# Designing a minibinder against a Galbibacter lipocalin family protein

The site on this Galbibacter lipocalin family protein posed a mixed chemical problem. Its strands exposed aromatic and aliphatic side chains, while the surrounding loops were rich in aspartate and glutamate, so a binder had to cover a greasy patch and accommodate negative charge beside it.

Target sequence: MKRFLFFSLLTLFITFTSCSNDDDGYTPYNQRLIGQWFLTGVTQNGMLTAPDECTSQTYLNFVNLEDVITQSYGKDMNDVCNSTAAEAFKYAVSENLQLVLFDDEEAFNIFDIIDLTGNELTIEDSGNGIQLVFQK

Starting binder, 89 residues: MSRPVRYRRRRRFVISGETYEVEGDSREEYIEEASRILERYMEEKGVERIAPRIEVTDEETGERYRVRAFATRKGDAIIFAFVFRRIPQ

The predicted pose of the binder on its target:
């Protein structure tokens, strides 16, 4: 049943080692993303809303050219500030300026990069229209 | 205004053990064709998300690229992202 085990076939690996730095597959955006970015705004239906003190601790930390750590904060039903565990993903920036967070198990999320400056990152979850504004 | 003959170079990529050849002179043209192939694959298999690892070889130059593709259905459309990395010769 070779064709029914698509994960194993779709993950056909040829050597991933890159011995050349003249085309390593990273875009200039990977370097610009490095650092820790905190959530400072959420835009929905054109309405920018600042997060509260708890939610504003939410971050994306691009630790190097391939790895990102994220952690979400929010108040629970008792108004107590809680967080998820910090989660580690791989990331990439596509040729169409999409930020992809992914792991080795085919879990992934695709965000459009709406704006990236030296201190502001705006991304949008493709298809829902909610933009997240982060600042370093 | 037409491209030189070399812009019709073929590139080959593999999804699920099946080899596809794409002709073109740019990544944009290869991405467009690959998107059509992935969309058909997703429709035929009834899946809404796929993240294949594929290798593209330009058969005229011998250049090889690792491509990580990400495709997910959102409503009536499929969102694609492609990331290319060249493999040394």
């Amino acid at each position: 049943m070779k064709r029914f085990l698509f994960f194993s076939l779709l993950t056909l690996f040829i050597t991933f080692t890159s011995c050349s730095n003249d085309d390593d597959g990273y875009t200039p955006y990977n370097q610009r993303l490095i650092g820790q970015w905190f959530l400072t705004g959420v835009t929905q239906n054109g309405m920018l809303t600042a997060p509260d003190e708890c939610t504003s601790q939410t971050y994306l930390n691009f630790v190097n050219l391939e790895d990102v750590i994220t952690q979400s904060y929010g108040k629970d039903m008792n108004d107590v500030c809680n967080s998820t565990a910090a989660e580690a993903f791989k990331y990439a920036v596509s040729e169409n300026l999409q930020l992809v967070l992914f792991d080795d198990e085919e879990a992934f999320n695709i965000f459009d990069i709406i704006d990236l400056t030296g201190n502001e990152l705006t991304i949008e979850d493709s298809g829902n229209g909610i933009q997240l504004v982060f600042q370093k | 205004m037409s491209r030189p003959v070399r812009y019709r170079r073929r590139r080959r990529f593999v999804i699920s053990g099946e080899t596809y050849e794409v002709e073109g002179d740019s990544r944009e043209e290869y991405i467009e064709e690959a998107s059509r192939i992935l969309e058909r694959y997703m429709e035929e298999k009834g899946v809404e998300r796929i993240a294949p690892r594929i290798e593209v070889t330009d058969e005229e130059t011998g250049e090889r690229y690792r491509v990580r593709a990400f495709a997910t259905r959102k409503g009536d459309a499929i969102i694609f992202a492609f990331v290319f990395r060249r493999i040394p010769q």

All structures and outcomes here were computed, and none was measured at the bench.

In the starting model, the binder's Phe70, on strand 4, lay against target Val100, Phe102, Phe108 and Ile110. Strand 5 ran alongside, with Phe80 making a backbone hydrogen bond to target Gln98. Around them, binder Arg27, Arg53, Lys74 and Arg85 formed salt bridges with target Glu95, Asp104, Asp125 and Glu66, respectively. Each candidate was built on and compared with the current lead, initially this design. All mutations were in the binder.

## 1. Lys45 to Ser, Ile79 to Gly, Ala81 to Glu

These mutations were predicted to destabilize the complex severely, and the candidate could not be placed reliably on the target. Lys45, in helix 1, had made no lasting contact, but Ile79 and Ala81 on strand 5 had both rested on target Ile110. Removing one nonpolar side chain and putting a charge beside the same hydrophobic residue probably both hurt, though their effects were not separated.

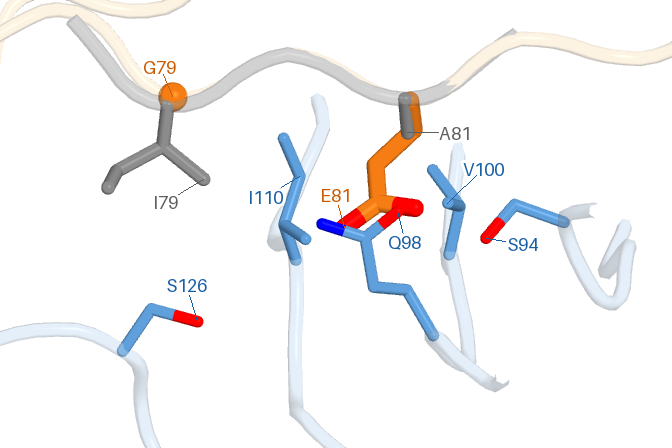
Ala81 to Glu and Ile79 to Gly, laid onto the earlier pose near target Gln98, Val100, Ile110 and Ser126, with old side chains gray, new ones orange and target residues blue. In every panel, a dashed line is a polar contact in that particular model; the text follows the consensus of the predictions, so the two can differ.

## 2. Arg27 to Lys, Arg68 to Asn, Arg85 to Leu

Predicted affinity decreased. In helix 1, Lys27 preserved the salt bridge to target Glu95, while on strand 4, Asn68 gave up faint contacts with target Phe102 and Asp103. Leu85, on strand 5, still met target Gly25 but could not pair with Glu66. The binder also moved, breaking its Arg53 bridge to target Asp104. Lost charge pairing was a plausible cause.

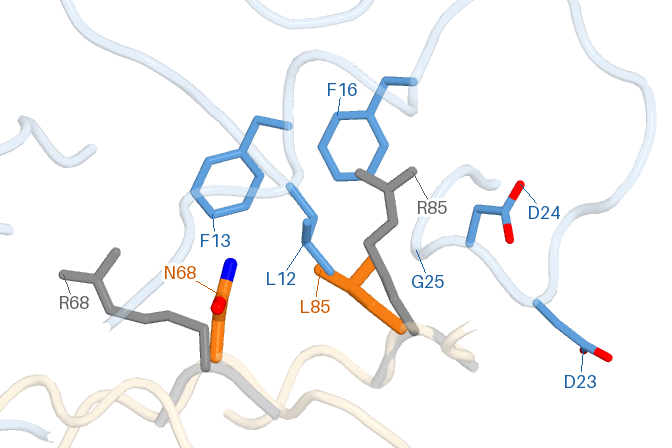
Arg85 to Leu and Arg68 to Asn, with the old binder laid onto the new pose near target Asp23, Asp24 and Gly25.

## 3. Ser16 to Glu, Arg49 to Lys, Thr72 to Asp

This combination gave a predicted gain and became the current lead. Loop position 16 stayed clear of the target. Lys49, also in a loop, lay against target Phe108 and hydrogen-bonded to its backbone as arginine had, and Asp72 on strand 4 kept threonine's contact with that residue. The binder repositioned, bringing its Phe84 against target Glu95 and giving up the salt bridges from Arg53 and Lys74. These contacts did not readily explain the gain, and no single mutation could be credited.

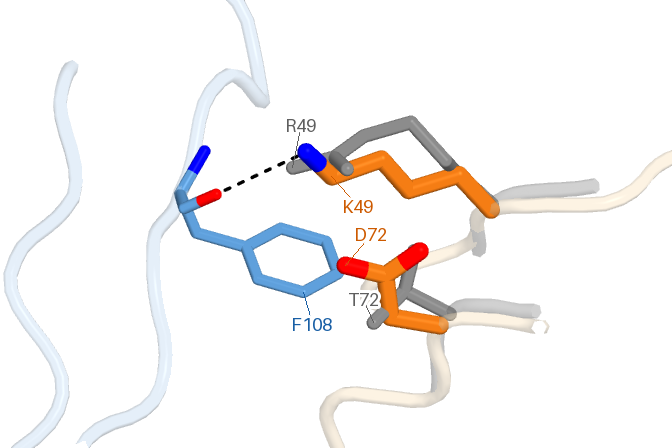
Arg49 to Lys and Thr72 to Asp beside target Phe108, with the old binder laid onto the new pose.

## 4. Phe82 to Leu

The smaller side chain was predicted to destabilize the complex. Phe82, on strand 5, had only grazed target Ser94 and Glu95. In an altered pose, Leu82 made a main-chain hydrogen bond with target Glu95, and binder Arg68 settled against target Phe102. The added contacts left the loss unexplained, although the ring may have supported the binder's own fold.

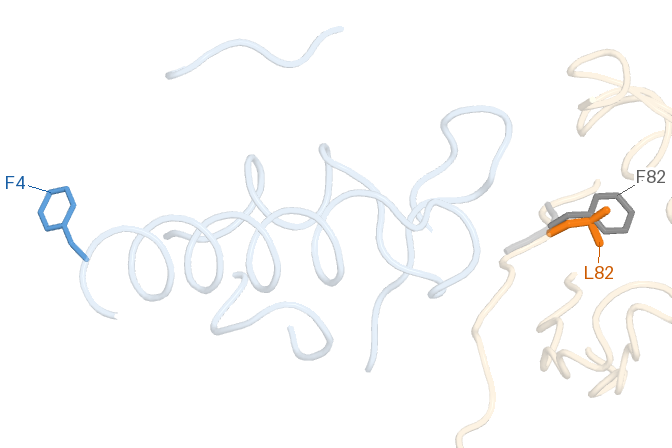
Phe82 to Leu, shown with target Phe4.

## 5. Phe70 to Met, Ala71 to Gly, Arg86 to Lys

A large predicted loss followed. Met70 still reached target Val100 and Phe108 but no longer met Phe102 or Ile110, suggesting that a flexible chain covered the patch less well than a broad ring. Gly71 remained marginal to the interface and may have loosened strand 4. Lys86 on strand 5 moved closer to target Asp23, and the binder's Lys74 regained its bridge to target Asp125, but these did not compensate.

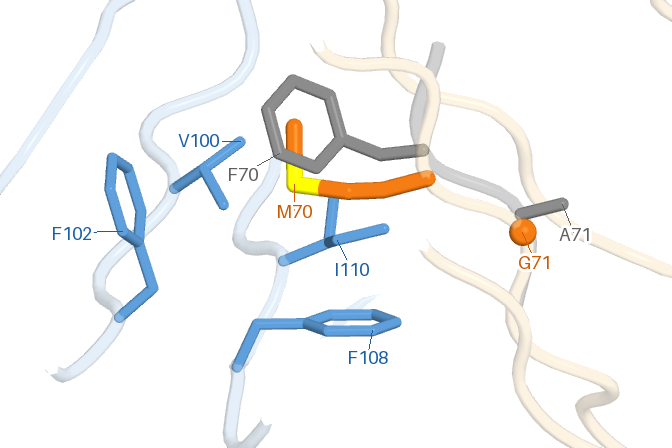
Phe70 to Met and Ala71 to Gly with target Val100, Phe102, Phe108 and Ile110.

## 6. Arg27 to Asn, Ala81 to Ile, Val83 to His

Predicted affinity fell sharply. Asn27 lost the salt bridge to target Glu95, and His83 on strand 5 kept target Ala92 but lost Ser94. The bulkier Ile81 reached target Gln98 and Val100 as well as Ile110. As the binder moved, however, its Phe70 left target Ile110 and its Phe80 lost the backbone bond to target Gln98. Crowding and the missing charge could both have contributed.

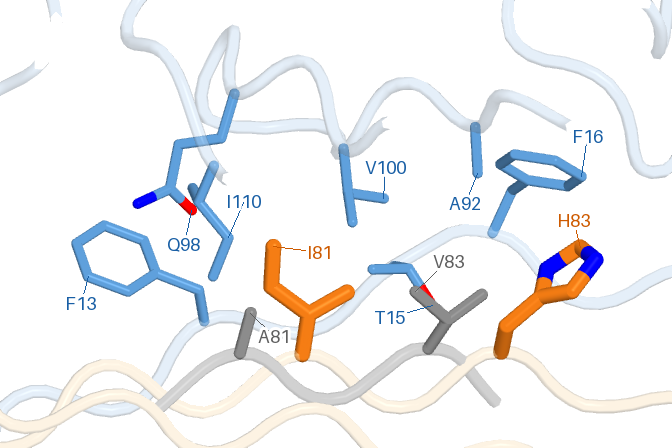
Ala81 to Ile and Val83 to His near target Ala92, Gln98, Val100 and Ile110.

## 7. Glu28 to Thr

Predicted affinity was essentially unchanged, and the current lead stayed. Glu28, in helix 1, had only brushed target Leu12, and threonine made no persistent contact. Although the pose moved, this position appeared to contribute little.

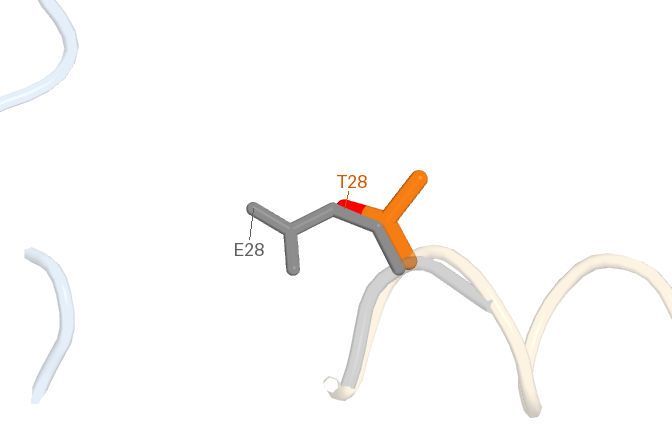
Glu28 to Thr, with the old binder laid onto the new pose and no target residue close enough to draw.

## 8. Phe80 to Tyr

Adding a hydroxyl was predicted to be neutral, so it was not kept. Tyr80 retained the hydrogen bond to target Gln98, as expected for a bond made through the binder's backbone. Binder Phe84 slipped away from target Glu95 at no evident cost.

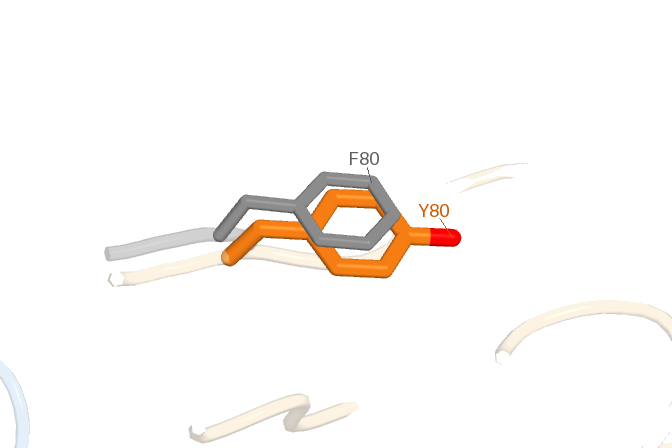
Phe80 to Tyr, with no target residue near enough to show.

## 9. Asp72 to Pro

Proline was predicted to destabilize the complex greatly. Asp72 had rested against target Phe108, whereas the mutant had no dependable modelled placement. Proline lacks an amide hydrogen and restricts the backbone, so it probably distorted strand 4 close to Phe70.

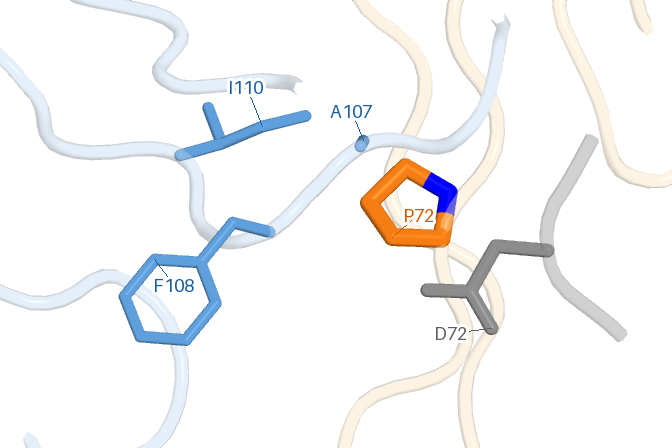
Asp72 to Pro near target Ala107, Phe108 and Ile110.

## 10. Ala81 to Phe

The result was a predicted loss. Alanine had contacted target Ile110, while the ring also spread across target Ala92 to Ser94 and Gln98 to Val100. The displaced binder gained hydrogen bonds from Arg53 and Arg68 to the target backbone, but lost the Arg27 salt bridge, the Phe80 backbone bond and the contact between Phe70 and target Ile110. The last two had also vanished in the Ile81 candidate, suggesting that bulk here pried neighboring contacts apart.

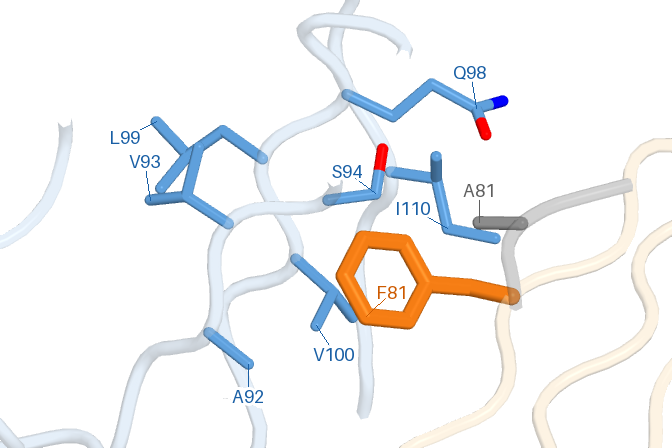
Ala81 to Phe among target Ala92, Ser94, Gln98, Val100 and Ile110.

## 11. Lys49 to Arg, Phe80 to Arg, Arg86 to Ala

Predicted affinity dropped steeply, and no trustworthy arrangement of the complex emerged. Arginine at 49 had already engaged target Phe108 in the starting design, and Arg86 had scarcely reached target Asp23. That left Arg80 as the likeliest suspect, since replacing an aromatic ring with a charge could have unsettled strand 5, but it was not tested alone.

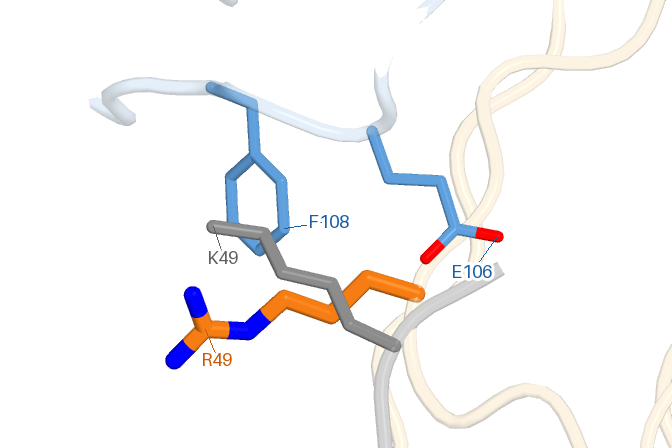
Lys49 to Arg beside target Glu106 and Phe108.

## 12. Ile50 to Tyr

This mutation was predicted to stabilize the complex, and the candidate became the current lead. Both side chains at this loop position only skimmed target Phe108. The changes came elsewhere: in the adjusted pose, binder Arg68 lay against target Phe102 and Arg85 against target Tyr26, while Phe84 left target Glu95. Tyrosine thus seemed to act indirectly, perhaps by shaping the loop and the binder's seating.

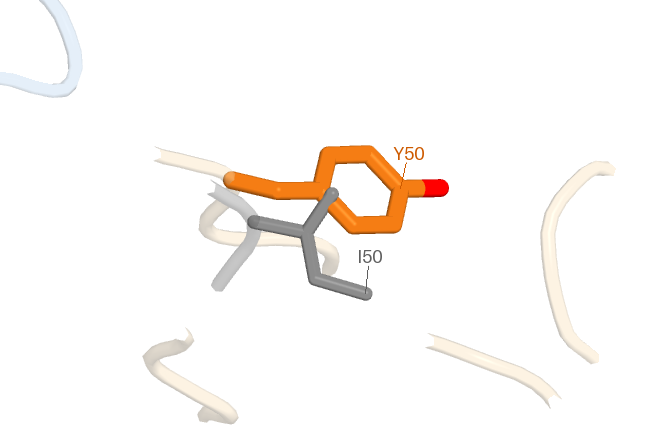
Ile50 to Tyr, with no target residue within drawing range.

## 13. Arg85 to Ile

Predicted affinity decreased. Arg85 had lain against target Tyr26, hydrogen-bonded to it and formed a salt bridge with Glu66. Isoleucine managed only a glancing contact with target Asp24. Like the earlier leucine, it lacked the reach and charge that these acidic loops apparently favored.

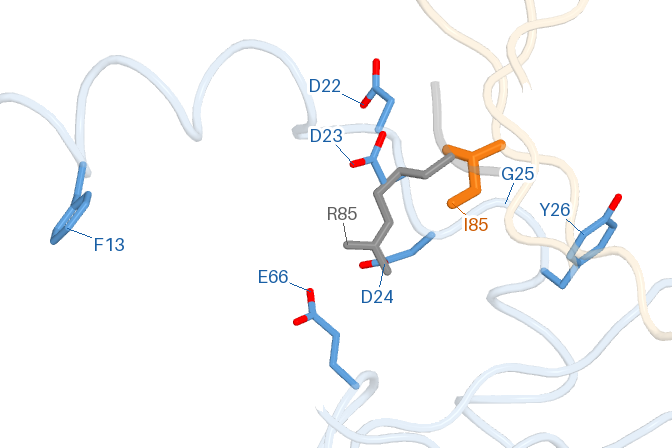
Arg85 to Ile with target Asp24, Gly25, Tyr26 and Glu66.

## 14. Arg68 to Glu, Phe80 to Val, Phe84 to Met

Together these brought a heavy predicted loss. Glu68 largely withdrew from target Phe102, though Val80 kept the backbone bond to target Gln98. On strand 5, Met84 met target Glu95 in place of phenylalanine's main-chain bond with target Gly25, and binder Arg85 no longer lay against target Tyr26. Reversing a charge near an acidic surface may have hurt, as may removing two rings.

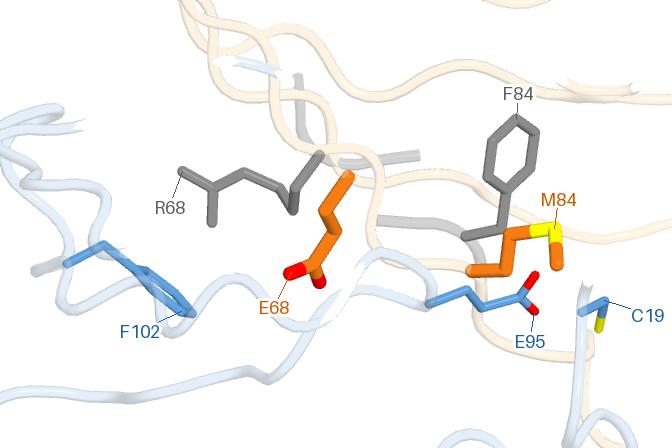
Phe84 to Met and Arg68 to Glu near target Cys19, Glu95 and Phe102.

## 15. Tyr50 to Val

Valine was predicted to destabilize the complex strongly. It skimmed target Phe108 just as tyrosine had, but the binder lost the packing of Arg68 against target Phe102 and of Arg85 against target Tyr26. Both had arrived with Tyr50, supporting the inference that its ring positioned the binder better than branched aliphatic side chains did.

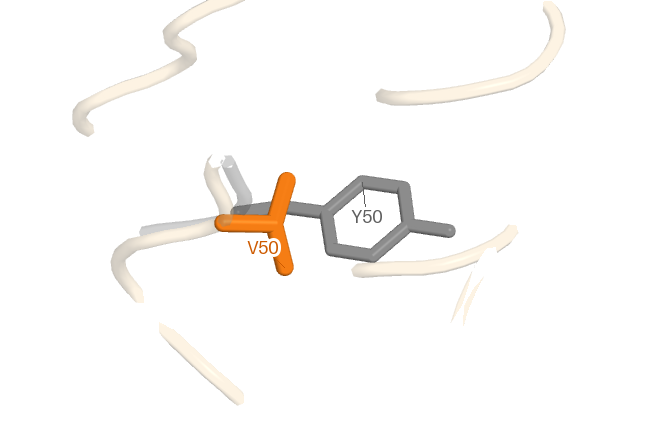
Tyr50 to Val, with no target residue close enough to appear.

## 16. Arg27 to Glu, Phe82 to Glu, Phe84 to Ile

The predicted loss was large. Glu27 abandoned target Glu95 for Leu12, Glu82 made only fleeting contacts, and Ile84 lost the main-chain bond to target Gly25. Binder Arg68 and Arg85 also came off their aromatic partners as the pose changed. Two new carboxylates near target Glu95 plausibly caused repulsion, although the lost rings may have mattered too.

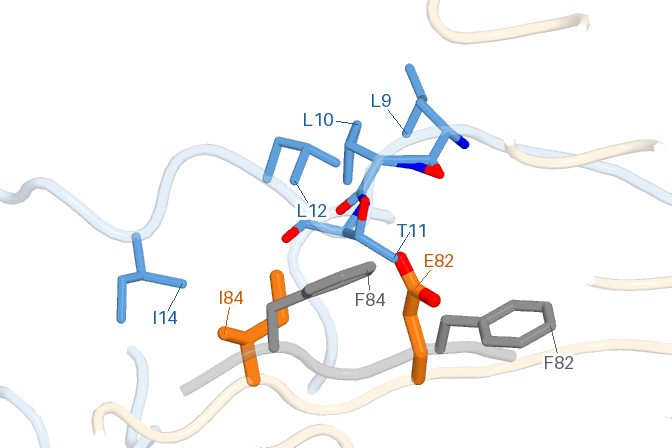
Phe84 to Ile and Phe82 to Glu, with the old binder laid onto the new pose near target Leu9, Thr11 and Leu12.

## 17. Ile78 to Val

Predicted affinity held level, and the mutation was not carried forward. Neither residue at this strand 5 position made sustained contact with the target, so trimming one carbon probably mattered little.

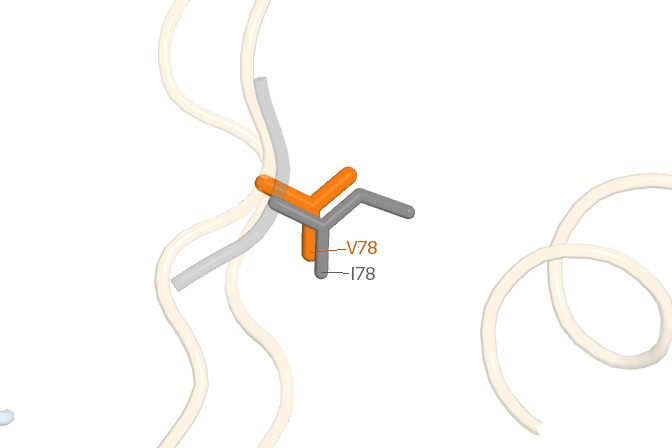
Ile78 to Val, with no target residue nearby to draw.

## 18. Arg68 to Asp, Asp72 to His, Phe82 to Ile

This set was predicted to destabilize the complex markedly. Asp68 lost target Phe102, His72 only lightly touched target Phe108 and Ile110, and Ile82 remained at the fringe of target Ser94. Binder Arg85 again lifted off target Tyr26. The result echoed earlier losses involving an acid at 68 or removal of Phe82, without distinguishing them.

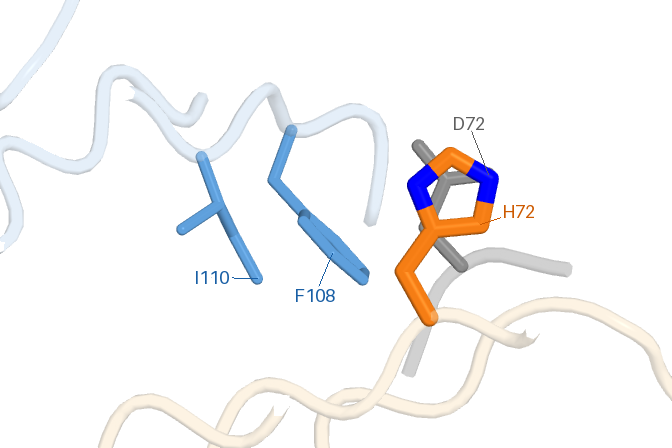
Asp72 to His beside target Phe108 and Ile110.

## The final design and what the target wants

Candidate 12 was the best overall, carrying Ser16 to Glu, Arg49 to Lys, Thr72 to Asp and Ile50 to Tyr. Its interface was modelled with confidence, and its predicted affinity was far above that of the start.

Final sequence: MSRPVRYRRRRRFVIEGETYEVEGDSREEYIEEASRILERYMEEKGVEKYAPRIEVTDEETGERYRVRAFADRKGDAIIFAFVFRRIPQ

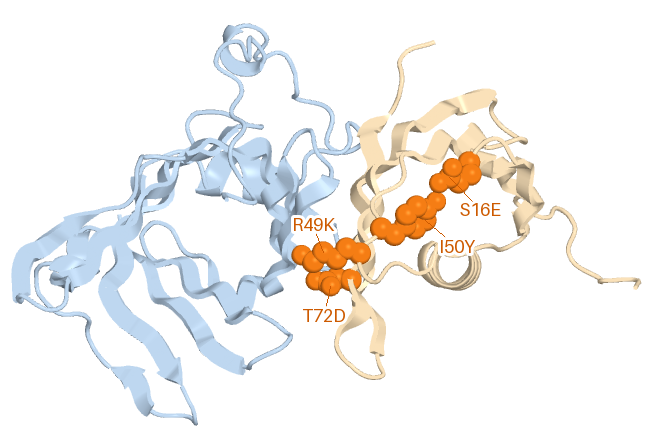
The whole final complex, with the target pale blue, the binder pale orange and side chains that differ from the start as orange spheres.

The predictions favored a nonpolar center, with binder Phe70 covering target Val100, Phe102, Phe108 and Ile110, flanked by Ile79, a small Ala81 and Val83. Binder Lys49 and Asp72 met target Phe108, and the backbone at 80 and 84 bonded to target Gln98 and Gly25. At the rim, long positive side chains were preferred: Arg85 for target Glu66 and Tyr26, Arg27 for target Glu95 and Arg68 for target Phe102. The evidence was firmest for Arg85, the only one of these mutated alone. Tyr50 and Phe82 were also favored despite minimal direct contact.

The models argued against bulk at binder position 81, proline at 72, valine at 50 and aliphatic residues at 85. Less certainly, because they came in combinations, they also disfavored acids at 27, 68, 81 and 82 and arginine at 80.